The target is a DUF4388 domain-containing protein from Fischerella thermalis.

Target sequence: MDSKMMSFIEKSNFSQLICEFNNCIKLQYNGELKIKIVKGQVYTFYYRLGRIVWATGGSHLFRRWRRLMAQYCPQIDITQVRSQLINLSIDYWDYRVLETLYSQQKINREQINTITESTINELLFDLIQEAKYGEIDYERQQQIILNSPMSFTNVQMALQEVQQLWQAWLAAGLAKFSPINYITRLIRLRLL

Starting binder sequence: MSKKEIKKKIKKVIEILNNGEDFEEEKNLKVVQEVAIYLIEKGDFEKFKKYYTPYELFLFVKAL

Computed backbone of the complex, before any changes:
């Protein structure tokens, strides 16, 4: 596959991704949006009224969760939480841990908001970078399974945060792997 | 730095990630920066993408 064909595939995938996020805003969507990339990872975004209230998935979910807990909830004994609260049989176990800790008054709303926004931003960062390597499958399910929203995140604002992360990437000389072309395209489409 | 040394340091960084430790902590910073420099300048970046998420690679950049 030559470089011109690869560039067309990347542009098409990015446009489809942005279109899907914009459609969820326009529809004031309630439910799940699952995005599966060719490598097998699944990114799940949970929606209320067109805003993202939680997100999970990607690769190395446990490493992301543990890092964010250590950073924003340093008072929480991660070893105890891991042994007592994590139920790996459900896809959204990270949400359930936060819900339980909040109900036990071990974490507060500000900690939940910060972890949730950081999780969404990190997943968007990863998804945009991973999506350029092949076909993307989209699945919407209007079932609401999360009891409480953890946030009400506007995807356009989250993508602005992702752009700032890309700028630090460029400054370190990773330009050939930079998603700057995608962020520039977002700006031209006025999603930011 | 030999190929054996960099592989050992990459494994150490994976352990830091698995433990949820901050790359910018004093005890971690040197090894994280050494791996980041390798990834940016001299490493096979595509090969290492299977060990790290894109955001984790950004964390390397931030530690510089």

All structures and effects on binding described here are computed predictions, not laboratory measurements.

The first step changes binder Ile6 to Val and Tyr55 to Phe. Ile6 has no steady target contact. Tyr55, in helix 4, packs against target Arg67, Glu122 and Phe125, and its backbone hydrogen-bonds to Asp126. The prediction flags a possible affinity gain, and the pair becomes the reference, the best design so far. Phe55 keeps these contacts, so the hydroxyl looks dispensable, while Val6 makes none. The contacts do not explain the gain.

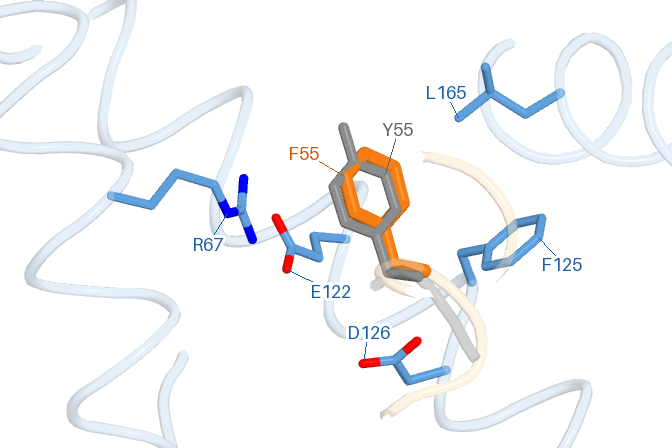
Tyr55 to Phe beside target Arg67, Glu122, Phe125 and Asp126, with the old side chain gray, the new one orange and target residues blue. Throughout, dashed lines are the polar contacts of just the one model drawn; the text counts only contacts that most of the models share.

Step 2 changes Gly20 to Lys and Lys49 to Trp. Gly20, in a loop, brushes target Arg66, Arg67 and Ala70, and Lys49, in helix 3, hydrogen-bonds to target Tyr133. Under these substitutions, predicted affinity goes down sharply. Trp49 finds target Phe177, but Lys20 holds no contact, the binder shifts, and its Asn19 loses a backbone hydrogen bond to Arg66. A positive side chain may be unwelcome so near the target's arginines.

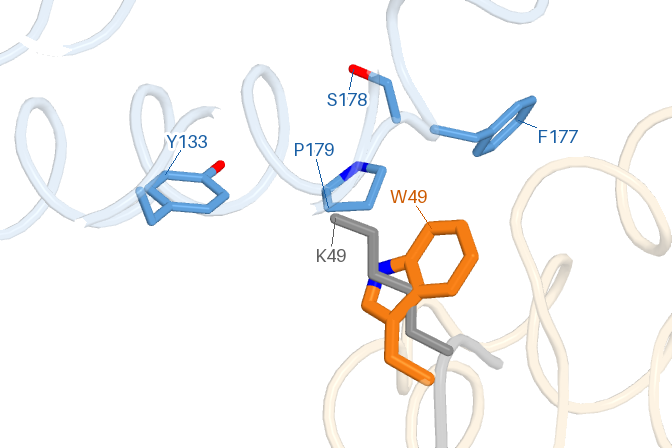
Lys49 to Trp, with target Tyr133 and Phe177.

Step 3 changes Asn19 to Gln, Lys49 to His and Phe55 to Leu. Asn19 in helix 1 bonds through its backbone to target Arg66, Lys49 bonds to target Tyr133, and Phe55 rests on target Arg67, Glu122 and Phe125. Predicted binding is greatly reduced. No reliable placement of the binder emerges, so there are no contacts to interpret. Disturbing three separate attachment points together may be too much.

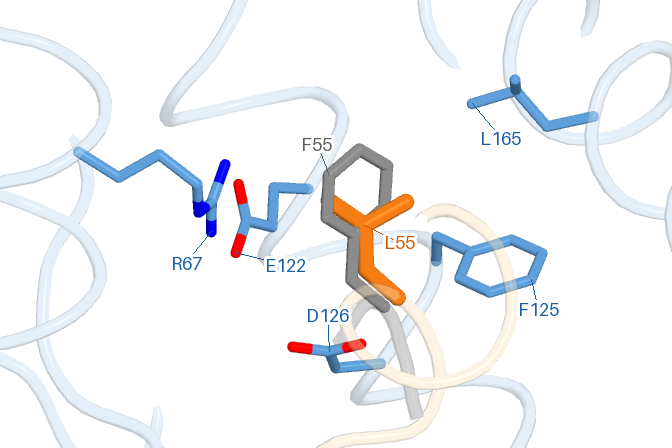
Phe55 to Leu, with target Arg67, Glu122 and Phe125.

Step 4 changes Ile37 to Ala, in helix 2 and without steady target contact, and Phe55 to Met, where the ring meets target Arg67, Glu122 and Phe125. The prediction flags a possible affinity loss. Met55 keeps Glu122, Phe125 and the backbone bond to Asp126, but leaves Arg67 as the binder shifts. A flat ring may support the arginine better than a flexible chain, though Ala37 could also loosen the binder's fold.

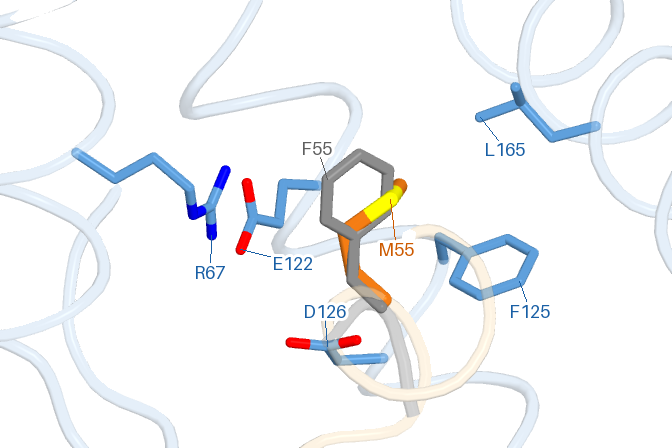
Phe55 to Met, with target Arg67, Glu122 and Phe125.

Step 5 changes Ile14 to Gln and Asn19 to Glu, both in helix 1. Ile14 grazes target Arg63, and Asn19 makes the backbone bond to target Arg66. Under this pair, modelled affinity falls steeply. Gln14 has no steady contact, and Glu19 only skims Arg66 despite their opposite charges. The binder moves, losing contacts from its Asn18 to Arg63, Lys49 to Tyr133 and Thr53 to His60. Either substitution may unseat helix 1.

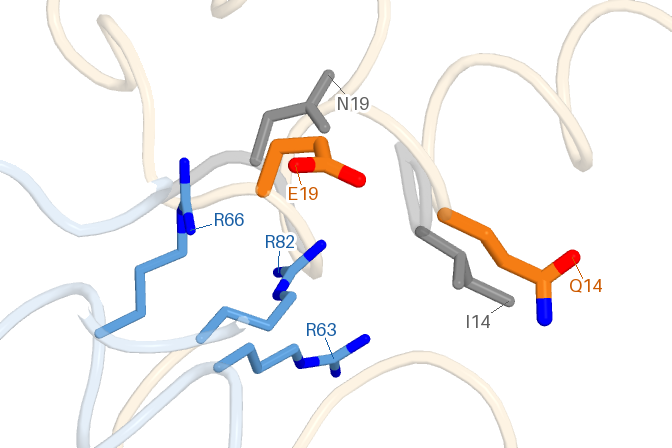
Asn19 to Glu and Ile14 to Gln, with target Arg63 and Arg66.

Step 6 changes Leu17 to Met and Asn19 to Tyr. Leu17 lies against target Arg63, close to where Asn19 bonds to target Arg66. Binding is predicted to be much weaker. The complex has no dependable modelled arrangement, leaving the cause open, although this stretch of helix 1 again appears sensitive.

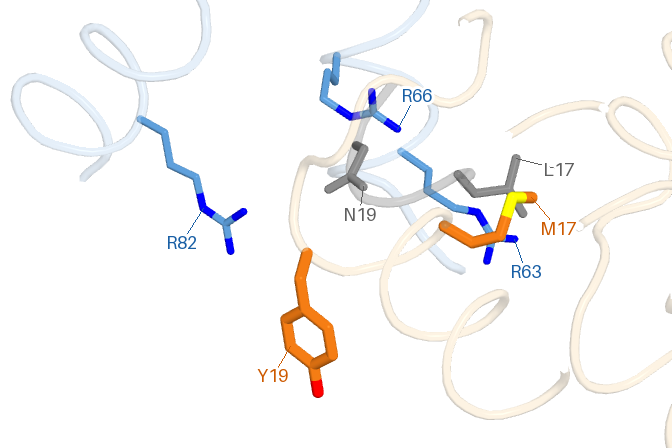
Leu17 to Met and Asn19 to Tyr, with target Arg63 and Arg66.

Step 7 changes Asn18 to Asp and Phe58 to Leu. Asn18 packs against target Arg63 and bonds through its backbone to Arg66, while Phe58, in helix 4, sits on target Leu165 and Trp169. The computed flag is a possible affinity loss. Asp18 forms a salt bridge with Arg63, and Leu58 adds target Phe125 to the old ring's partners. However, the binder shifts and Lys49 loses target Tyr133, which may outweigh those additions.

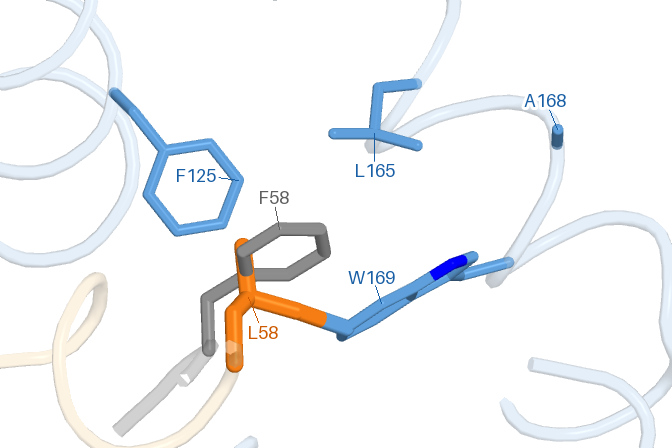
Phe58 to Leu, with target Phe125, Leu165 and Trp169.

Step 8 changes Ile40 to Arg and Leu64 to Trp. Ile40, in helix 2, has no steady target contact, and the terminal Leu64 just reaches target Ile183. Under these substitutions, expected affinity drops heavily. Neither new side chain settles on the target, and the displaced binder loses contacts from Leu17 to Arg63, Asn19 to Arg66 and Lys49 to Tyr133. Such distant losses suggest that the added bulk or charge disturbs the overall fit.

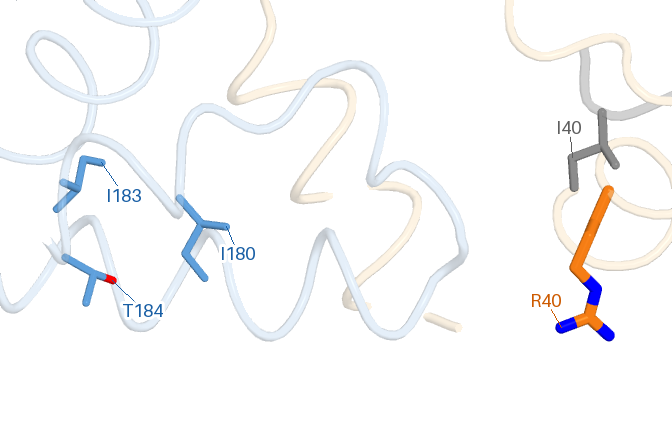
Ile40 to Arg, with target Ile180, Ile183 and Thr184.

Step 9 changes Tyr52 to Phe, Leu57 to Ile and Phe58 to Leu. Tyr52, in a loop, grazes target Arg63. In helix 4, Leu57 grazes target Trp169, and Phe58 rests on Leu165 and Trp169. Predicted binding is tentatively improved, and all three enter the reference. Phe52 stays marginal, but Ile57 now packs against Trp169 and Leu58 adds target Ala168. The two aliphatic side chains may fit this hydrophobic patch better together. Leu58 also appears in the weaker step 7, so its value may depend on the accompanying substitutions.

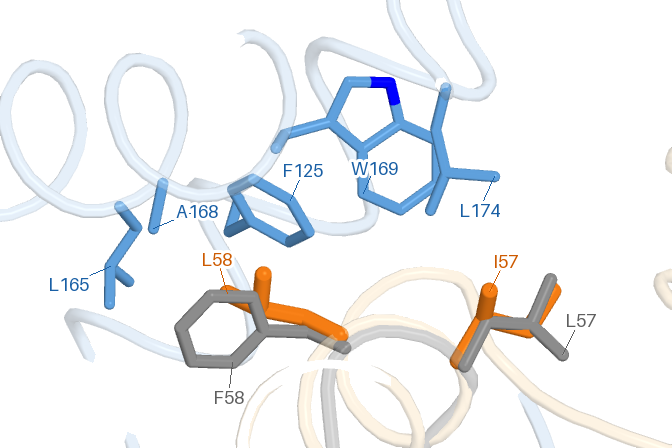
Phe58 to Leu and Leu57 to Ile, with target Leu165, Ala168 and Trp169.

Step 10 changes Lys50 to Ser in helix 3 and Phe60 to Ile in helix 4, neither having steady target contact. The prediction flags a possible affinity gain, and both are carried into the reference. The new residues also stay off the target, but the backbone of binder Ile40 gains a hydrogen bond to target Lys176. The effect is probably indirect, perhaps through the packing of the binder's helices.

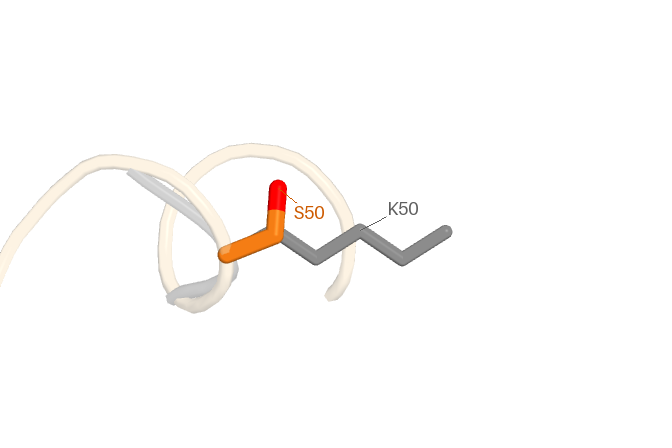
Lys50 to Ser, with no target residue close enough to draw.

Step 11 changes Lys49 to Ser and Tyr51 to Phe in helix 3. Lys49 bonds to target Tyr133 but sits near the like charge of target Lys39, and Tyr51 bonds through its backbone to target Arg63. Under this pair, predicted affinity holds steady, and the reference stands. Ser49 only brushes Lys39, so relief from repulsion may offset the lost Tyr133 bond. Phe51 keeps the backbone bond, which needs no hydroxyl.

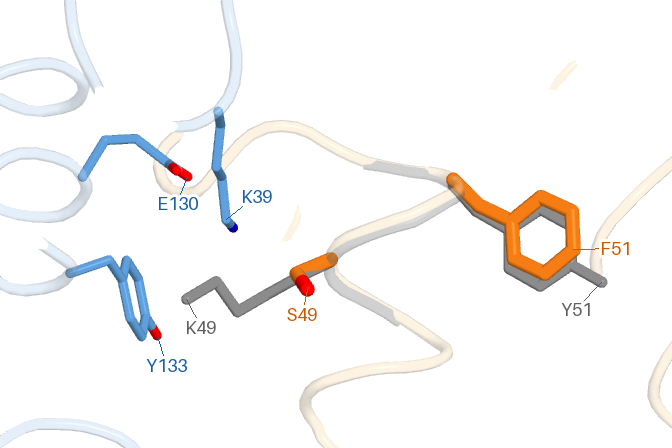
Lys49 to Ser and Tyr51 to Phe, with target Lys39, Glu130 and Tyr133.

Step 12 changes Asn18 to Asp and Phe45 to Tyr. Asn18 contacts target Arg63 and Arg66, and Phe45, in helix 3, packs against target Trp169 and Phe177. Modelled binding is essentially unchanged, so neither is kept. Both retain their contacts, and Asp18 again forms a salt bridge with Arg63. That bridge may gain little over the cost of stripping water from its charges.

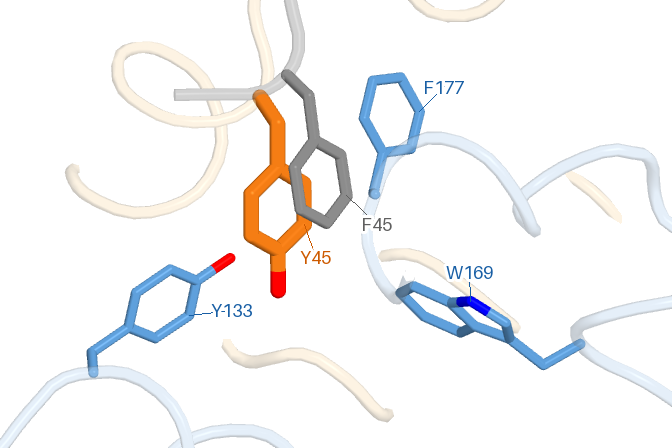
Phe45 to Tyr, with target Trp169 and Phe177.

Step 13 changes Asn18 to Ser, Gly20 to Arg and Leu58 to Val. Asn18 and Gly20 lie along the target's Arg63 to Ala70 stretch, and Leu58 packs against target Leu165, Ala168 and Trp169. The prediction flags a large possible affinity loss. The binder shifts: Ser18 bonds backbone to backbone with target Arg67, Arg20 holds nothing, and Val58 trades the hydrophobic patch for target Phe125. Binder Leu17, Asn19 and Ile40 also lose their contacts. Valine may be too short, and position 20 may again resist a positive side chain.

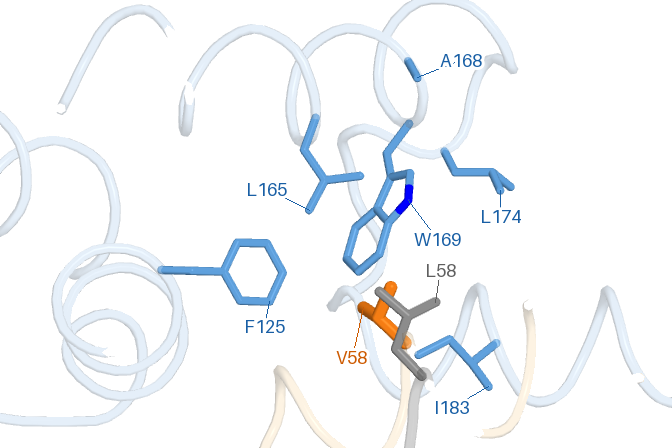
Leu58 to Val, with target Phe125, Leu165, Ala168 and Trp169.

Step 14 changes Asn18 to Glu, Tyr51 to Asn and Val61 to Tyr. Asn18 meets target Arg63 and Arg66, Tyr51's backbone bonds to Arg63, and Val61, in helix 4, rests on target Ala172 and Leu174. Under these substitutions, computed affinity goes down. All three keep their contacts and binder Pro54 gains Trp169, but binder Asn19 loses Arg66, Ile40 loses Lys176 and Phe45 loses Trp169. The bulkier Tyr61 may pry neighboring contacts apart, though its effect is not isolated.

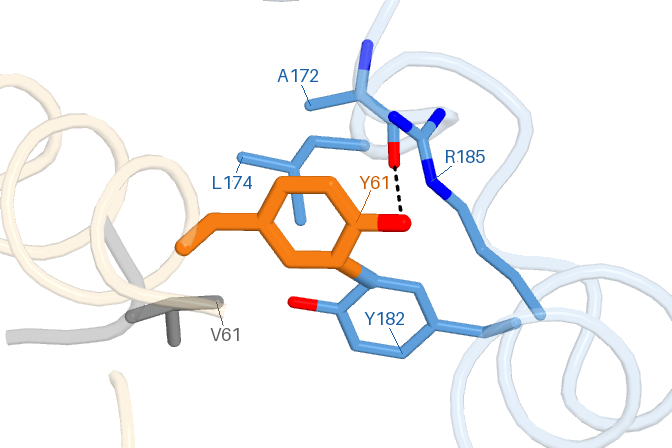
Val61 to Tyr, with target Ala172 and Leu174.

Step 15 changes Asn18 to Tyr and Asn19 to Tyr. Both asparagines bond through their backbones to target Arg66, and Asn18 also packs against Arg63. Predicted binding is tentatively reduced. Tyr18 keeps its backbone bond and trades Arg63 for packing on target Phe62 and Arg66 and a hydrogen bond to Arg82. Tyr19 leans on Arg66 without its bond. Binder Ile40 loses Lys176 and Thr53 loses Ser59, suggesting that the rings gain local contact at the expense of the wider fit.

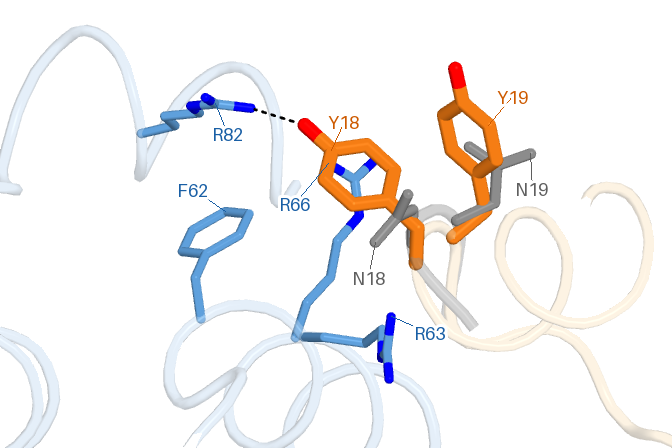
Asn18 to Tyr and Asn19 to Tyr, with target Phe62, Arg63, Arg66 and Arg82.

Step 16 changes Phe45 to Ile and Pro54 to Trp. Phe45 touches target Trp169 and Phe177, and Pro54, in helix 4, sits against target Phe125, Asp126, Gln129 and Glu130. The prediction flags a possible no-op for affinity, and the reference stays. Trp54 adds packing on target Tyr133 and Trp169 and hydrogen bonds to Asp126 and Glu130, while binder Lys49 swaps Tyr133 for a salt bridge with Glu130. Ile45 loses Trp169 and binder Asn18 loses Arg63, so gains and losses may cancel.

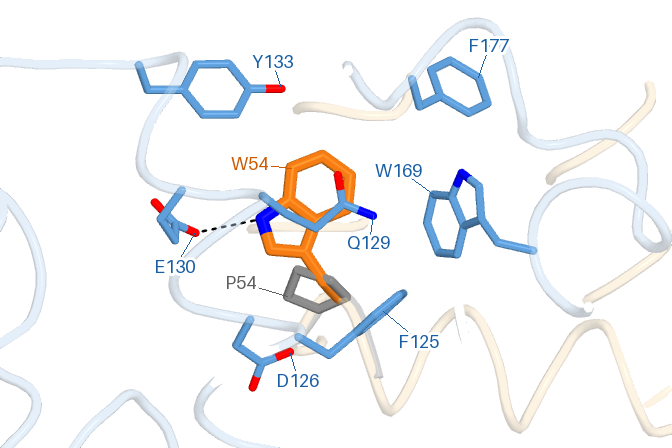
Pro54 to Trp, with target Phe125, Asp126, Glu130, Tyr133 and Trp169.

Step 17 changes Ile14 to Gly, Gly43 to Phe and Glu56 to Leu. Ile14 grazes target Arg63, the loop residue Gly43 grazes target Phe177, and Glu56, in helix 4, forms a salt bridge with Arg63. Under these substitutions, predicted affinity goes down sharply. No credible bound arrangement results. Leucine cannot make the salt bridge, but adding glycine to a helix and removing it from a loop could also destabilize the fold.

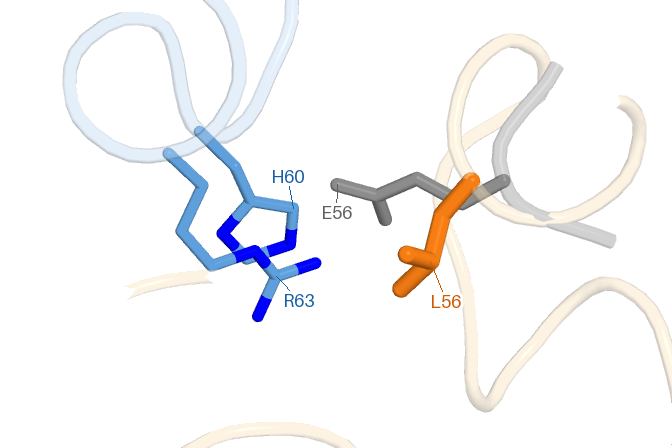
Glu56 to Leu, laid onto the earlier design's pose, with target His60 and Arg63.

The best design is the reference from step 10, carrying Val6, Ser50, Phe52, Phe55, Ile57, Leu58 and Ile60. Its interface is confidently modelled, and its predicted binding is far better than the starting design's.

Final binder sequence: MSKKEVKKKIKKVIEILNNGEDFEEEKNLKVVQEVAIYLIEKGDFEKFKSYFTPFEILLIVKAL

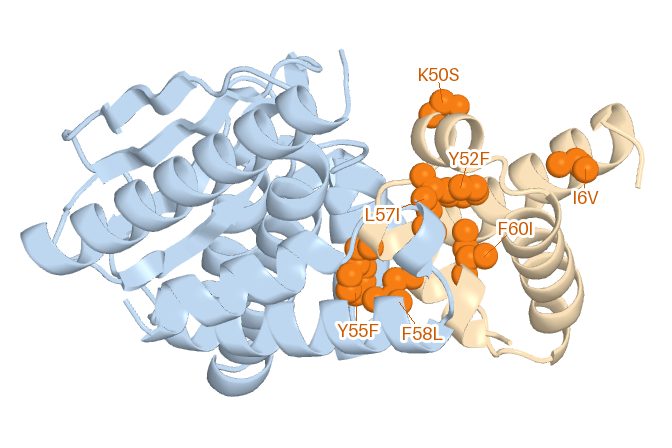
The whole final complex, with the target pale blue, the binder pale orange and side chains that differ from the start as orange spheres.

The predictions favor a binder that lays a hydrophobic helix 4 across this target. That means an aromatic ring at binder position 55 against target Arg67, Glu122 and Phe125, and medium-sized aliphatic side chains at 57, 58 and 61 against the patch of target Leu165, Ala168, Trp169, Ala172 and Leu174. Binder Phe45 borders that patch at Trp169 and Phe177, and Pro54 sits against target Phe125, Asp126, Gln129 and Glu130. Target Arg63 is met by binder Leu17, the acidic Glu56 and the backbone of Tyr51, while compact polar residues at 18 and 19 present their backbones to target Arg66.

The predictions weigh against replacing binder Ile14 or Asn19, putting a positive side chain at 20, shortening 58 to valine, or adding bulk at 40, 61 or 64. These cautions are tentative, because every step combines substitutions. Extra salt bridges and larger rings bring no net predicted gain here, whereas the favored steps make modest changes that preserve the binder's seating and backbone hydrogen bonds.